The site on this target, a YdhG-like domain-containing protein from Chitinophagaceae, posed a problem of mixed chemistry. Its helices offered small and aliphatic side chains interspersed with polar amides, and an adjoining loop set a proline between an acid and a base. An antibody Fv had to cover the nonpolar patches while accommodating the polar groups among them. All structures and binding outcomes here were computed, and none was measured.

Target sequence: MALSKHIHNPESVTAFIQNLAPEFALLITAVRQTILNADPRIGEHIKWNAPSFFYIGALPAFDAKTYQRDLLVIHTQKDIALLIFPTGDRIPDSRGILEGNYTDGRRMITIHNMQELQEKAKDLQALIQLWIQEITAKL

Starting Fv: VH: EVQLVESGGGLIQPGGSLRLSCAASGLLVVMNEMSWVRQAPGKGLEWVSVLQLVFGPKYAGSVKGRFTISRDNSKNTLYLQMNSLRAEDTAVYYCARLTGTNAFDVWGQGTTVTVSS VL: DIQMTQSPSSLSASVGDRVTITCRASQSVGVWLNWYQQKPGKAPKLLIYAASRLQSGVPSRFSGSGSGTDFTLTISSLQPEDFATYYCQQGKLNSPITFGPGTKVDIK

Structure prediction before any mutation:
């Protein structure tokens, strides 16, 4: 399995979004902006054939299969934004917005439309900020 | 290539109104957070307004209540409606894209507004 | 509002010089700090975002550092095309965007 480099590549994410149906592209663009607004050290690229977000700052050496750098991927099938956090079980979720109980540690947030994004945006950004605190606290 | 082209500037008396336009190519205004930034003659840069994707528009305190930012998606154009103009509104007005990291990575060349009796 | 200051307000330098410009925020902006270059009669151009990250297409002689309230832009070896005015800008989430007053870099 070849692992892609974590190189900030916003043009690739823009190109992906441009191939979506227009109304869905608006939703995914708004979700993208919300994620990036949480911290300026969040990068974006295409991974898992979808818009994916990661921490661009320095981290100690780590096993790539632990997903230490990967924040989330947006699955876009079925015209919904399914945000998948590979290490979502590491995030303190005091507000209860993370979905799922997978034993591999992944968690999700489902966003169906712009109104739902508007309602969840602050909680999503707070969750991302806690994730950054978690991954950078062990440096 | 991404381009932003401002127009609608000119000479106006205090209390007057102007509408600035920013025509975009190579990006969609509806898909981006778009902003106005101004620069008075011989002075620095001042943020004016932003049209956000998720939330309502935001304005600098100095223009709130007098200026309105909007867009027309069919024309791929951003607007700034400026009412009750004052001498201190005299500036070059730039259209700019605000990135997700709150940086302005694309700028137009500006349009000049002069407010003078 | 977060007030931004810059030092010096102007400087004179020769081609090949190392140039250092500082920016200070009135309260912490974390790493939400960007740098721009502006030449007379032209729009600003983004150089550095997130305090230290080089914008695509910007020469590597430009670098940024700092976090919190104190930030530095460095030009390691000044080139003829670098004579311009430089602005810092904070973009802290949920704060009105503000710019520093600028630093003019002139030929000596």
């Amino acid at each position: 399995m070849a692992l892609s480099k974590h190189i900030h590549n916003p043009e690739s994410v823009t190109a992906f979004i441009q191939n979506l149906a227009p109304e869905f592209a608006l939703l995914i663009t708004a979700v993208r902006q919300t994620i990036l607004n949480a911290d300026p050290r969040i990068g974006e690229h295409i991974k898992w054939n979808a818009p994916s977000f990661f921490y661009i700052g320095a981290l100690p050496a780590f096993d790539a299969k632990t997903y230490q750098r990967d924040l989330l991927v947006i699955h876009t099938q079925k015209d919904i934004a399914l945000l998948i956090f590979p290490t979502g079980d590491r995030i303190p979720d005091s507000r209860g917005i993370l979905e799922g109980n997978y034993t591999d540690g992944r968690r999700m947030i489902t966003i169906h439309n712009m109104q739902e994004l508007q309602e969840k945006a602050k909680d999503l950004q707070a969750l991302i900020q806690l994730w950054i605190q978690e991954i950078t606290a062990k440096l | 290539e991404v381009q932003l082209v401002e127009s609608g500037g000119g000479l106006i008396q205090p209390g007057g109104s102007l509408r600035l336009s920013c025509a975009a190519s190579g990006l969609l205004v509806v898909m981006n957070e778009m902003s106005w930034v101004r620069q008075a003659p011989g002075k620095g840069l001042e943020w004016v307004s932003v049209l956000q994707l998720v939330f309502g528009p935001k304005y600098a305190g100095s223009v709130k209540g007098r200026f309105t930012i909007s867009r027309d998606n069919s024309k791929n154009t951003l607007y700034l409606q400026m009412n009750s103009l004052r001498a201190e509104d005299t500036a070059v007005y730039y259209c700019a894209r605000l990135t997700g990291t709150n940086a302005f990575d694309v700028w137009g060349q500006g349009t000049t507004v002069t407010v003078s009796s | 509002d977060i007030q931004m200051t810059q030092s010096p307000s102007s400087l004179s330098a020769s081609v090949g010089d190392r140039v250092t410009i500082t920016c200070r925020a009135s309260q912490s902006v974390g790493v939400w700090l960007n740098w721009y270059q502006q030449k007379p009669g032209k729009a600003p151009k983004l150089l550095i975002y997130a305090a230290s990250r080089l914008q695509s297409g910007v020469p590597s002689r430009f670098s940024g550092s700092g976090s919190g309230t104190d930030f530095t832009l460095t030009i390691s070896s000044l080139q003829p095309e670098d004579f311009a005015t430089y602005y810092c800008q904070q973009g802290k989430l949920n704060s009105p965007i503000t710019f520093g007053p600028g630093t003019k870099v002139d030929i000596k």

Numbering runs sequentially along each chain and follows no antibody scheme. Binder residues carry VH or VL, and residues without a chain label belong to the target.

In the starting model, VH CDR-H1 and CDR-H2 lay across the helical stretch from A25 to Q33, with VH V54 also reaching L117 and Q118. VH G100 in CDR-H3 hydrogen-bonded to N37 through its backbone. VL covered N37 through R41 and touched I56. This design was the first running best.

## Variant 1: VH 54 and VL 53

VH V54->A with VL R53->S seemed to diminish predicted affinity. In CDR-H2, VH V54 had rested against A30, L117 and Q118. Alanine kept the backbone hydrogen bond to Q118 but gave up the side-chain packing. In CDR-L2, VL R53 had lain against I56, which serine only grazed. Both edits shortened a side chain that covered nonpolar surface, so either could have been responsible. Neither was kept.

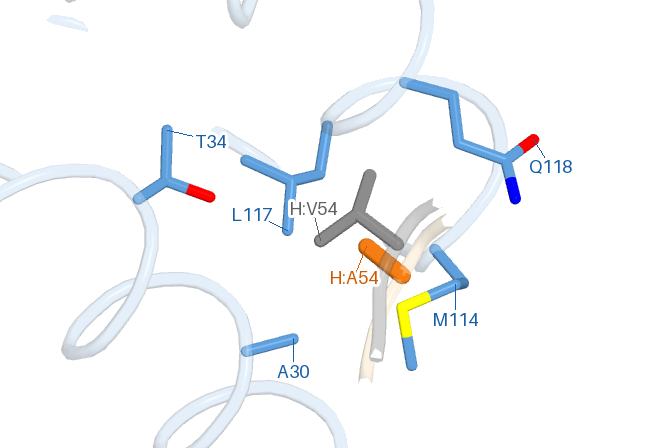
VH V54->A near target A30, L117 and Q118, with the old side chain in gray, the new one in orange and target residues in blue. Dashes in these pictures mark polar contacts in a single prediction; the text counts only contacts that most of the models share.

## Variant 2: VH 100

For VH G100->L, the predicted standing was far below the running best. The glycine had made backbone hydrogen bonds to N37, and with leucine the complex could no longer be modelled reliably. Glycine lets a loop approach a surface closely and adopt angles that other residues resist. Leucine may have cost CDR-H3 either freedom, and the edit was dropped.

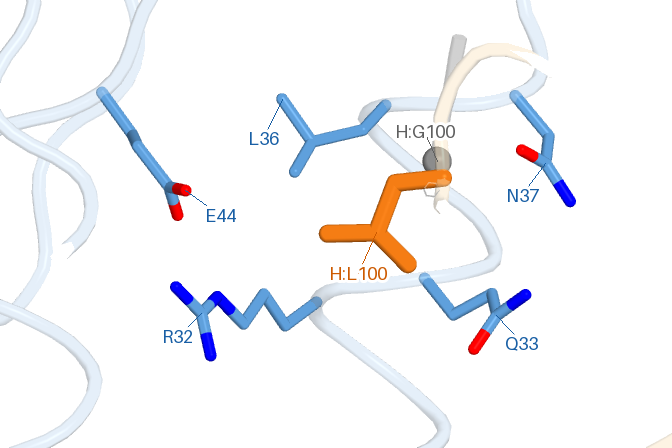
VH G100->L with target R32, Q33, L36, N37 and E44.

## Variant 3: VH 30 and VH 53

If I had to sum up VH V30->Y with VH L53->Y, the prediction would be "much worse". VH V30 had contacted L26, while VH L53 had spanned T29, A30 and Q33. The double tyrosine variant gave no trustworthy binding arrangement. Two large rings may have been too much for places where aliphatic groups already met the helix, although their effects could not be separated. Both were discarded.

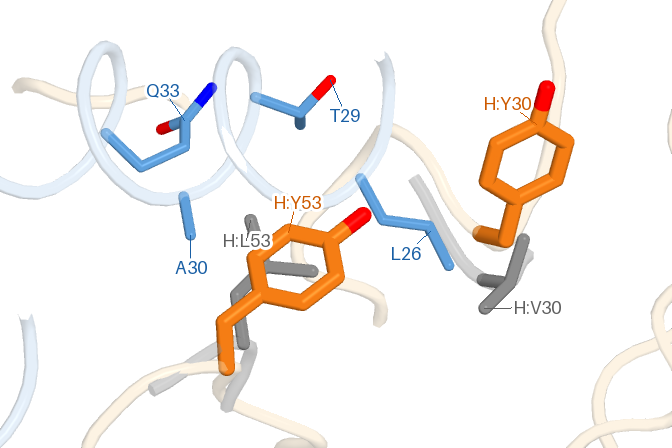
VH L53->Y and VH V30->Y beside target L26, T29, A30 and Q33.

## Variant 4: VH 53

VH L53->V seemed to reduce predicted affinity sharply. The leucine's contacts with T29, A30 and Q33 gave way to an uncertain placement of the Fv. Valine is also hydrophobic, but it is shorter and branches next to the backbone. I inferred that this position depended on leucine's shape and reach as well as its nonpolar character. Leucine stayed.

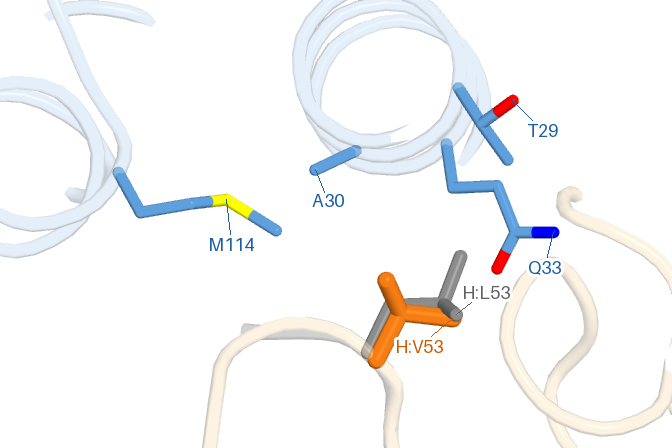
VH L53->V with target T29, A30, Q33 and M114.

## Variant 5: VL 31

Set against the running best, VL V31->S was predicted to outperform it. This CDR-L1 valine had pressed against P40 and R41, whereas serine only brushed P40. The contacts did not explain the gain, since the favored residue touched less. A small hydroxyl side chain may simply have suited the edge of a charged loop better. The variant became the running best.

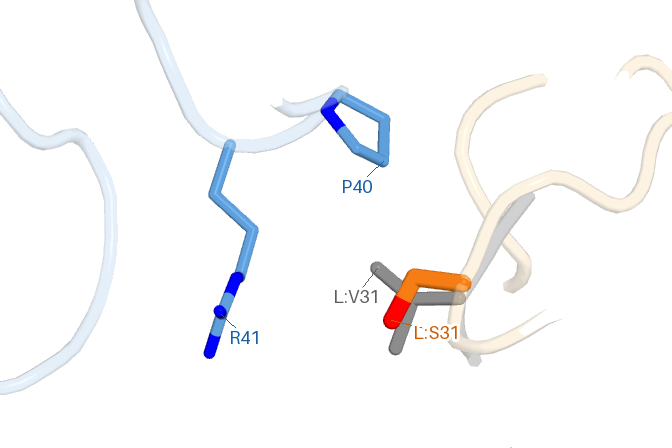
VL V31->S next to target P40 and R41.

## Variant 6: VH 55

In a word, the prediction for VH F55->Y was "worse". In the running best, this CDR-H2 phenylalanine sat against A121. Tyrosine made only glancing contact with A121 and K122. Its hydroxyl may have shifted the ring off the alanine's methyl group without finding a hydrogen bond in return. Phenylalanine was retained.

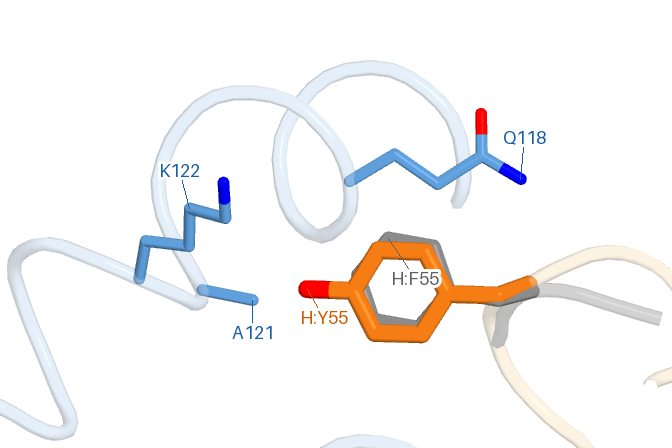
VH F55->Y near target Q118, A121 and K122.

## Variant 7: VH 55 and VL 31

VH F55->L with VL S31->R appeared to weaken predicted binding greatly. Leucine lost the phenylalanine's contact with A121 and found no lasting replacement. Where VL S31 had skimmed P40, arginine lay against R41, bringing two positive charges together. A backbone hydrogen bond from VH T99 to Q33 also disappeared. Lost packing and charge repulsion were both plausible causes, and neither edit was carried forward.

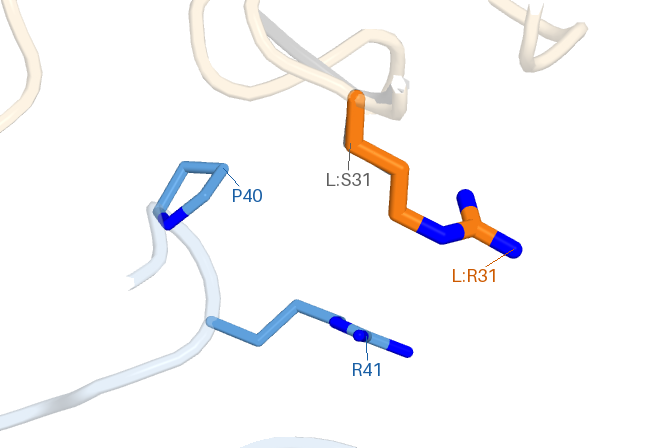
VL S31->R with target P40 and R41.

## Variant 8: VL 50

The computed standing of VL A50->R was far behind the running best. The CDR-L2 alanine had sat directly against P40, and with arginine no dependable pose emerged. A methyl group suits a close approach to a proline ring, and a long, charged side chain probably could not fit the same space. Alanine stayed.

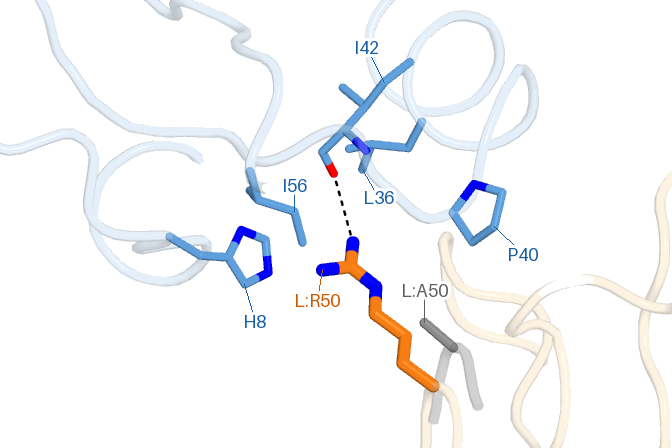
VL A50->R among target H8, L36, P40, I42 and I56.

## Variant 9: VH 53 and VL 53

Summed up briefly, VH L53->Y with VL R53->Y was predicted to be much worse. Locally, little looked amiss. VH Y53 contacted T29, A30 and Q33 as leucine had, and VL Y53 kept the I56 contact while adding a hydrogen bond to the backbone of G57.

Elsewhere, however, VH F55 left A121 and VH T99 lost its backbone hydrogen bond to Q33. The rings may have been accommodated by shifting the rest of the interface. VH L53->Y had now appeared in two poor variants, but never alone, so it remained only a suspect. Both edits were dropped.

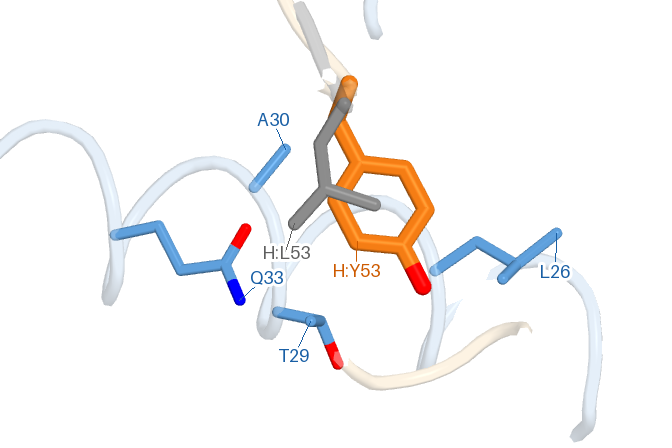
VH L53->Y beside target L26, T29, A30 and Q33.

## Variant 10: VH 28 and VH 102

VH L28->I with VH N102->R seemed to enhance predicted affinity. Neither leucine nor isoleucine at VH 28, in CDR-H1, made a persistent target contact. At VH 102, in CDR-H3, asparagine and arginine both just reached N37. The contacts therefore offered no explanation, and this variant alone could not assign credit. Both edits joined VL V31->S in the running best.

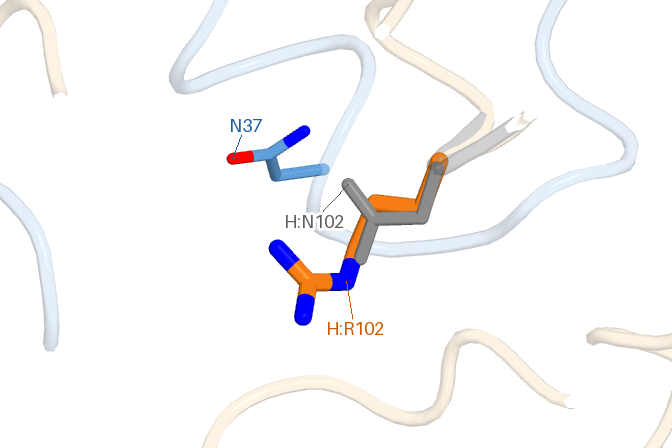
VH N102->R near target N37.

## Variant 11: VH 33

Compared with the running best, VH E33->D was predicted to underperform. The CDR-H1 glutamate had lain against Q33, while aspartate only grazed Q33 and N37. VL W32 gained contact with A38, but VH V30 lost L26 and the VH T99 backbone lost its hydrogen bond to Q33. Since the charge was unchanged, glutamate's extra methylene probably mattered for reaching Q33. Glutamate was kept.

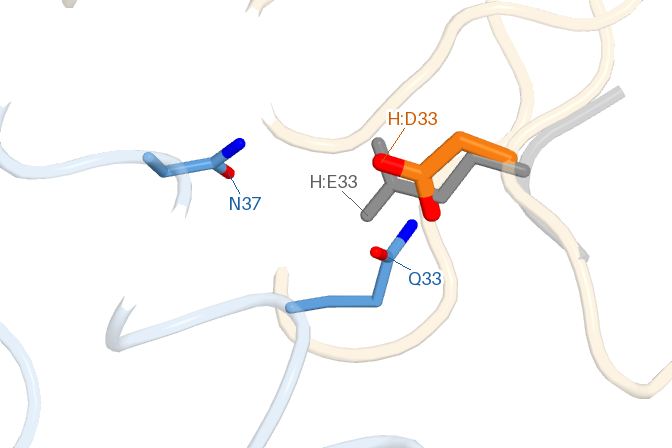
VH E33->D with target Q33 and N37.

## Variant 12: VL 55

My one word for VL Q55->G would be "neutral", as predicted binding stayed about the same. Neither residue made a stable contact with the target from this CDR-L2 position. Removing the side chain apparently cost little and offered little, so the running best kept its glutamine.

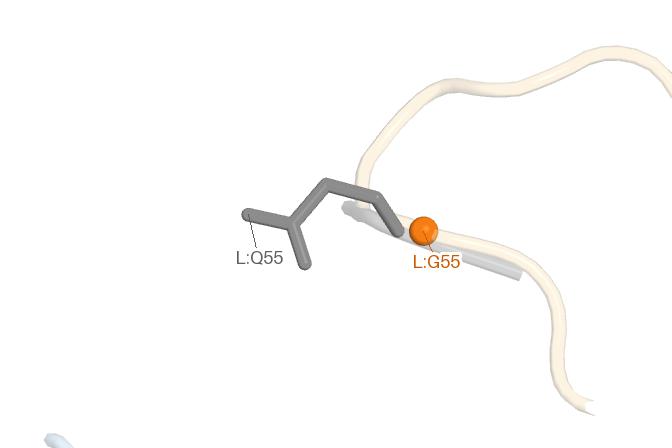
VL Q55->G, with no target residue close enough to be drawn.

## Variant 13: VH 101

VH T101->A appeared to strengthen predicted binding. Both threonine and alanine contacted P40 from CDR-H3, and in the alanine variant VH F55 gained contact with Q118. A methyl group was apparently enough to meet the proline. Shedding threonine's hydroxyl and branching may have let the Fv settle more favorably. This variant became the running best.

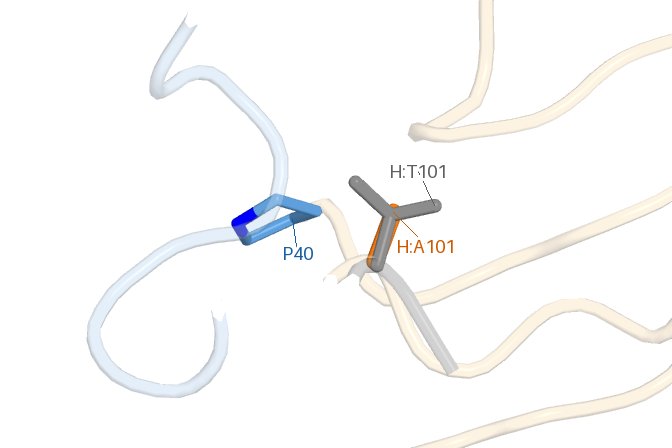
VH T101->A against target P40.

## Variant 14: VH 98 and VL 50

The pair VH L98->T and VL A50->E fell far short of the running best in predicted binding. VH L98 had lightly touched Q33, and VL A50 had rested on P40. With both replaced, the docking became unreliable. Larger residues of either charge at VL 50 had now accompanied this result, consistent with a tight, nonpolar space. The VH edit could also have contributed, and neither was kept.

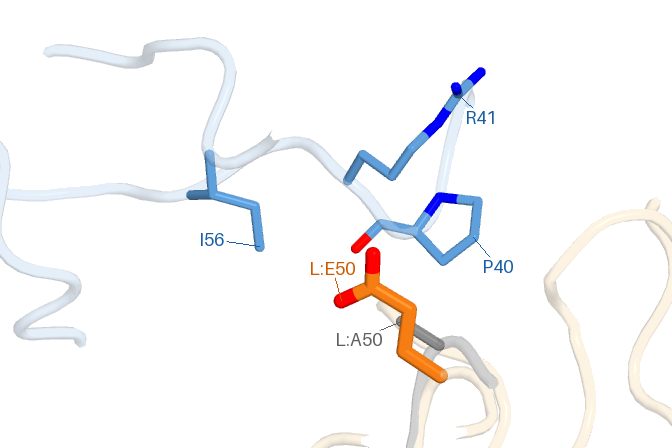
VL A50->E near target P40, R41 and I56.

## Variant 15: VH 100

Put briefly, VH G100->M was much worse in the prediction. Methionine made new contacts with R32, Q33 and L36, and VH R102 moved against N37, but the glycine's backbone hydrogen bond to N37 was gone. VH V30 also lost L26, VH L53 lost T29, and VH A101 lost P40. The side chain seemed to act as a wedge, gaining local contact while loosening the interface on both sides. Glycine stayed.

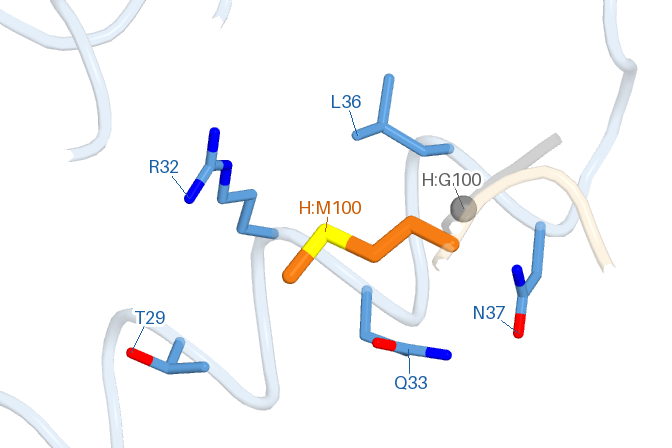
VH G100->M among target T29, R32, Q33, L36 and N37.

## Variant 16: VH 28

VH I28->L seemed to leave predicted affinity about intact. Isoleucine had marginally reached Q18, while leucine made no consistent contact. Because this reversed one edit of variant 10 at little cost, VH N102->R was the likelier source of that gain, although its mechanism remained unclear. The running best kept isoleucine.

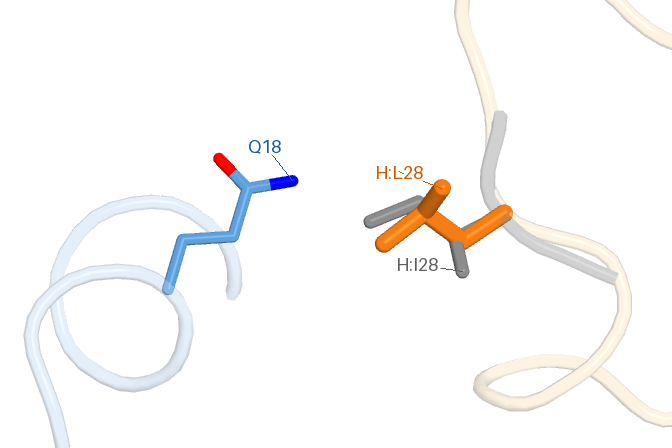
VH I28->L near target Q18.

## Variant 17: VH 31 and VH 100

For VH M31->W with VH G100->L, the predicted standing was far beneath the running best. The flexible VH M31 had covered A25, L26 and T29, and VH G100 had hydrogen-bonded to N37. The variant could not be placed on the target with any certainty. VH G100->L had done the same alone in variant 2, so little could be learned about the tryptophan. Both edits were discarded.

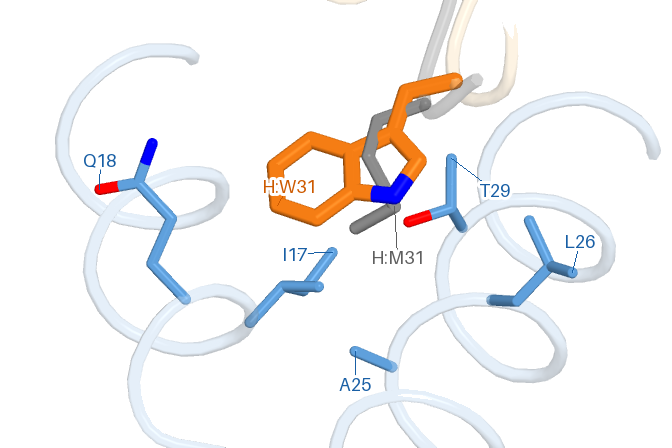
VH M31->W with target I17, Q18, A25, L26 and T29.

## The final design and what the target wanted

The overall best was variant 13, carrying VH L28->I, VH N102->R, VH T101->A and VL V31->S. It was predicted to bind far better than the start, and its interface was modelled with confidence.

Final Fv: VH: EVQLVESGGGLIQPGGSLRLSCAASGLIVVMNEMSWVRQAPGKGLEWVSVLQLVFGPKYAGSVKGRFTISRDNSKNTLYLQMNSLRAEDTAVYYCARLTGARAFDVWGQGTTVTVSS VL: DIQMTQSPSSLSASVGDRVTITCRASQSVGSWLNWYQQKPGKAPKLLIYAASRLQSGVPSRFSGSGSGTDFTLTISSLQPEDFATYYCQQGKLNSPITFGPGTKVDIK

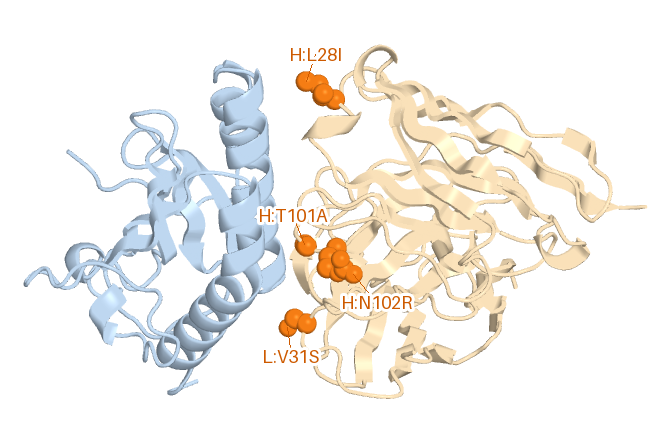
The whole final complex, with the target in pale blue, the binder in pale orange and side chains that differ from the start as orange spheres.

Along the helices, the predictions favored closely matched side chains: leucine at VH 53 over T29, A30 and Q33, phenylalanine at VH 55 against Q118 and A121, and glutamate at VH 33, which hydrogen-bonded to Q33 in the final model. VH V30, VH M31 and VH V54 supplied further nonpolar packing, although none was tested alone. VL W32, VL L93 and VL R53 covered N37 through P40 and I56; the first two were never varied.

From N37 to R41, the predictions mostly favored small residues: glycine at VH 100 with its backbone bonded to N37, alanines at VH 101 and VL 50 against P40, and serine at VL 31, which ended up against R41. Arginine at VH 102 was a probable, unexplained benefit. The predictions argued against added bulk at VH 100, large charged residues at VL 50, shortening VH L53 or VH E33, a hydroxyl on VH F55 and, less certainly, tyrosine at VH 53 or a positive charge facing R41.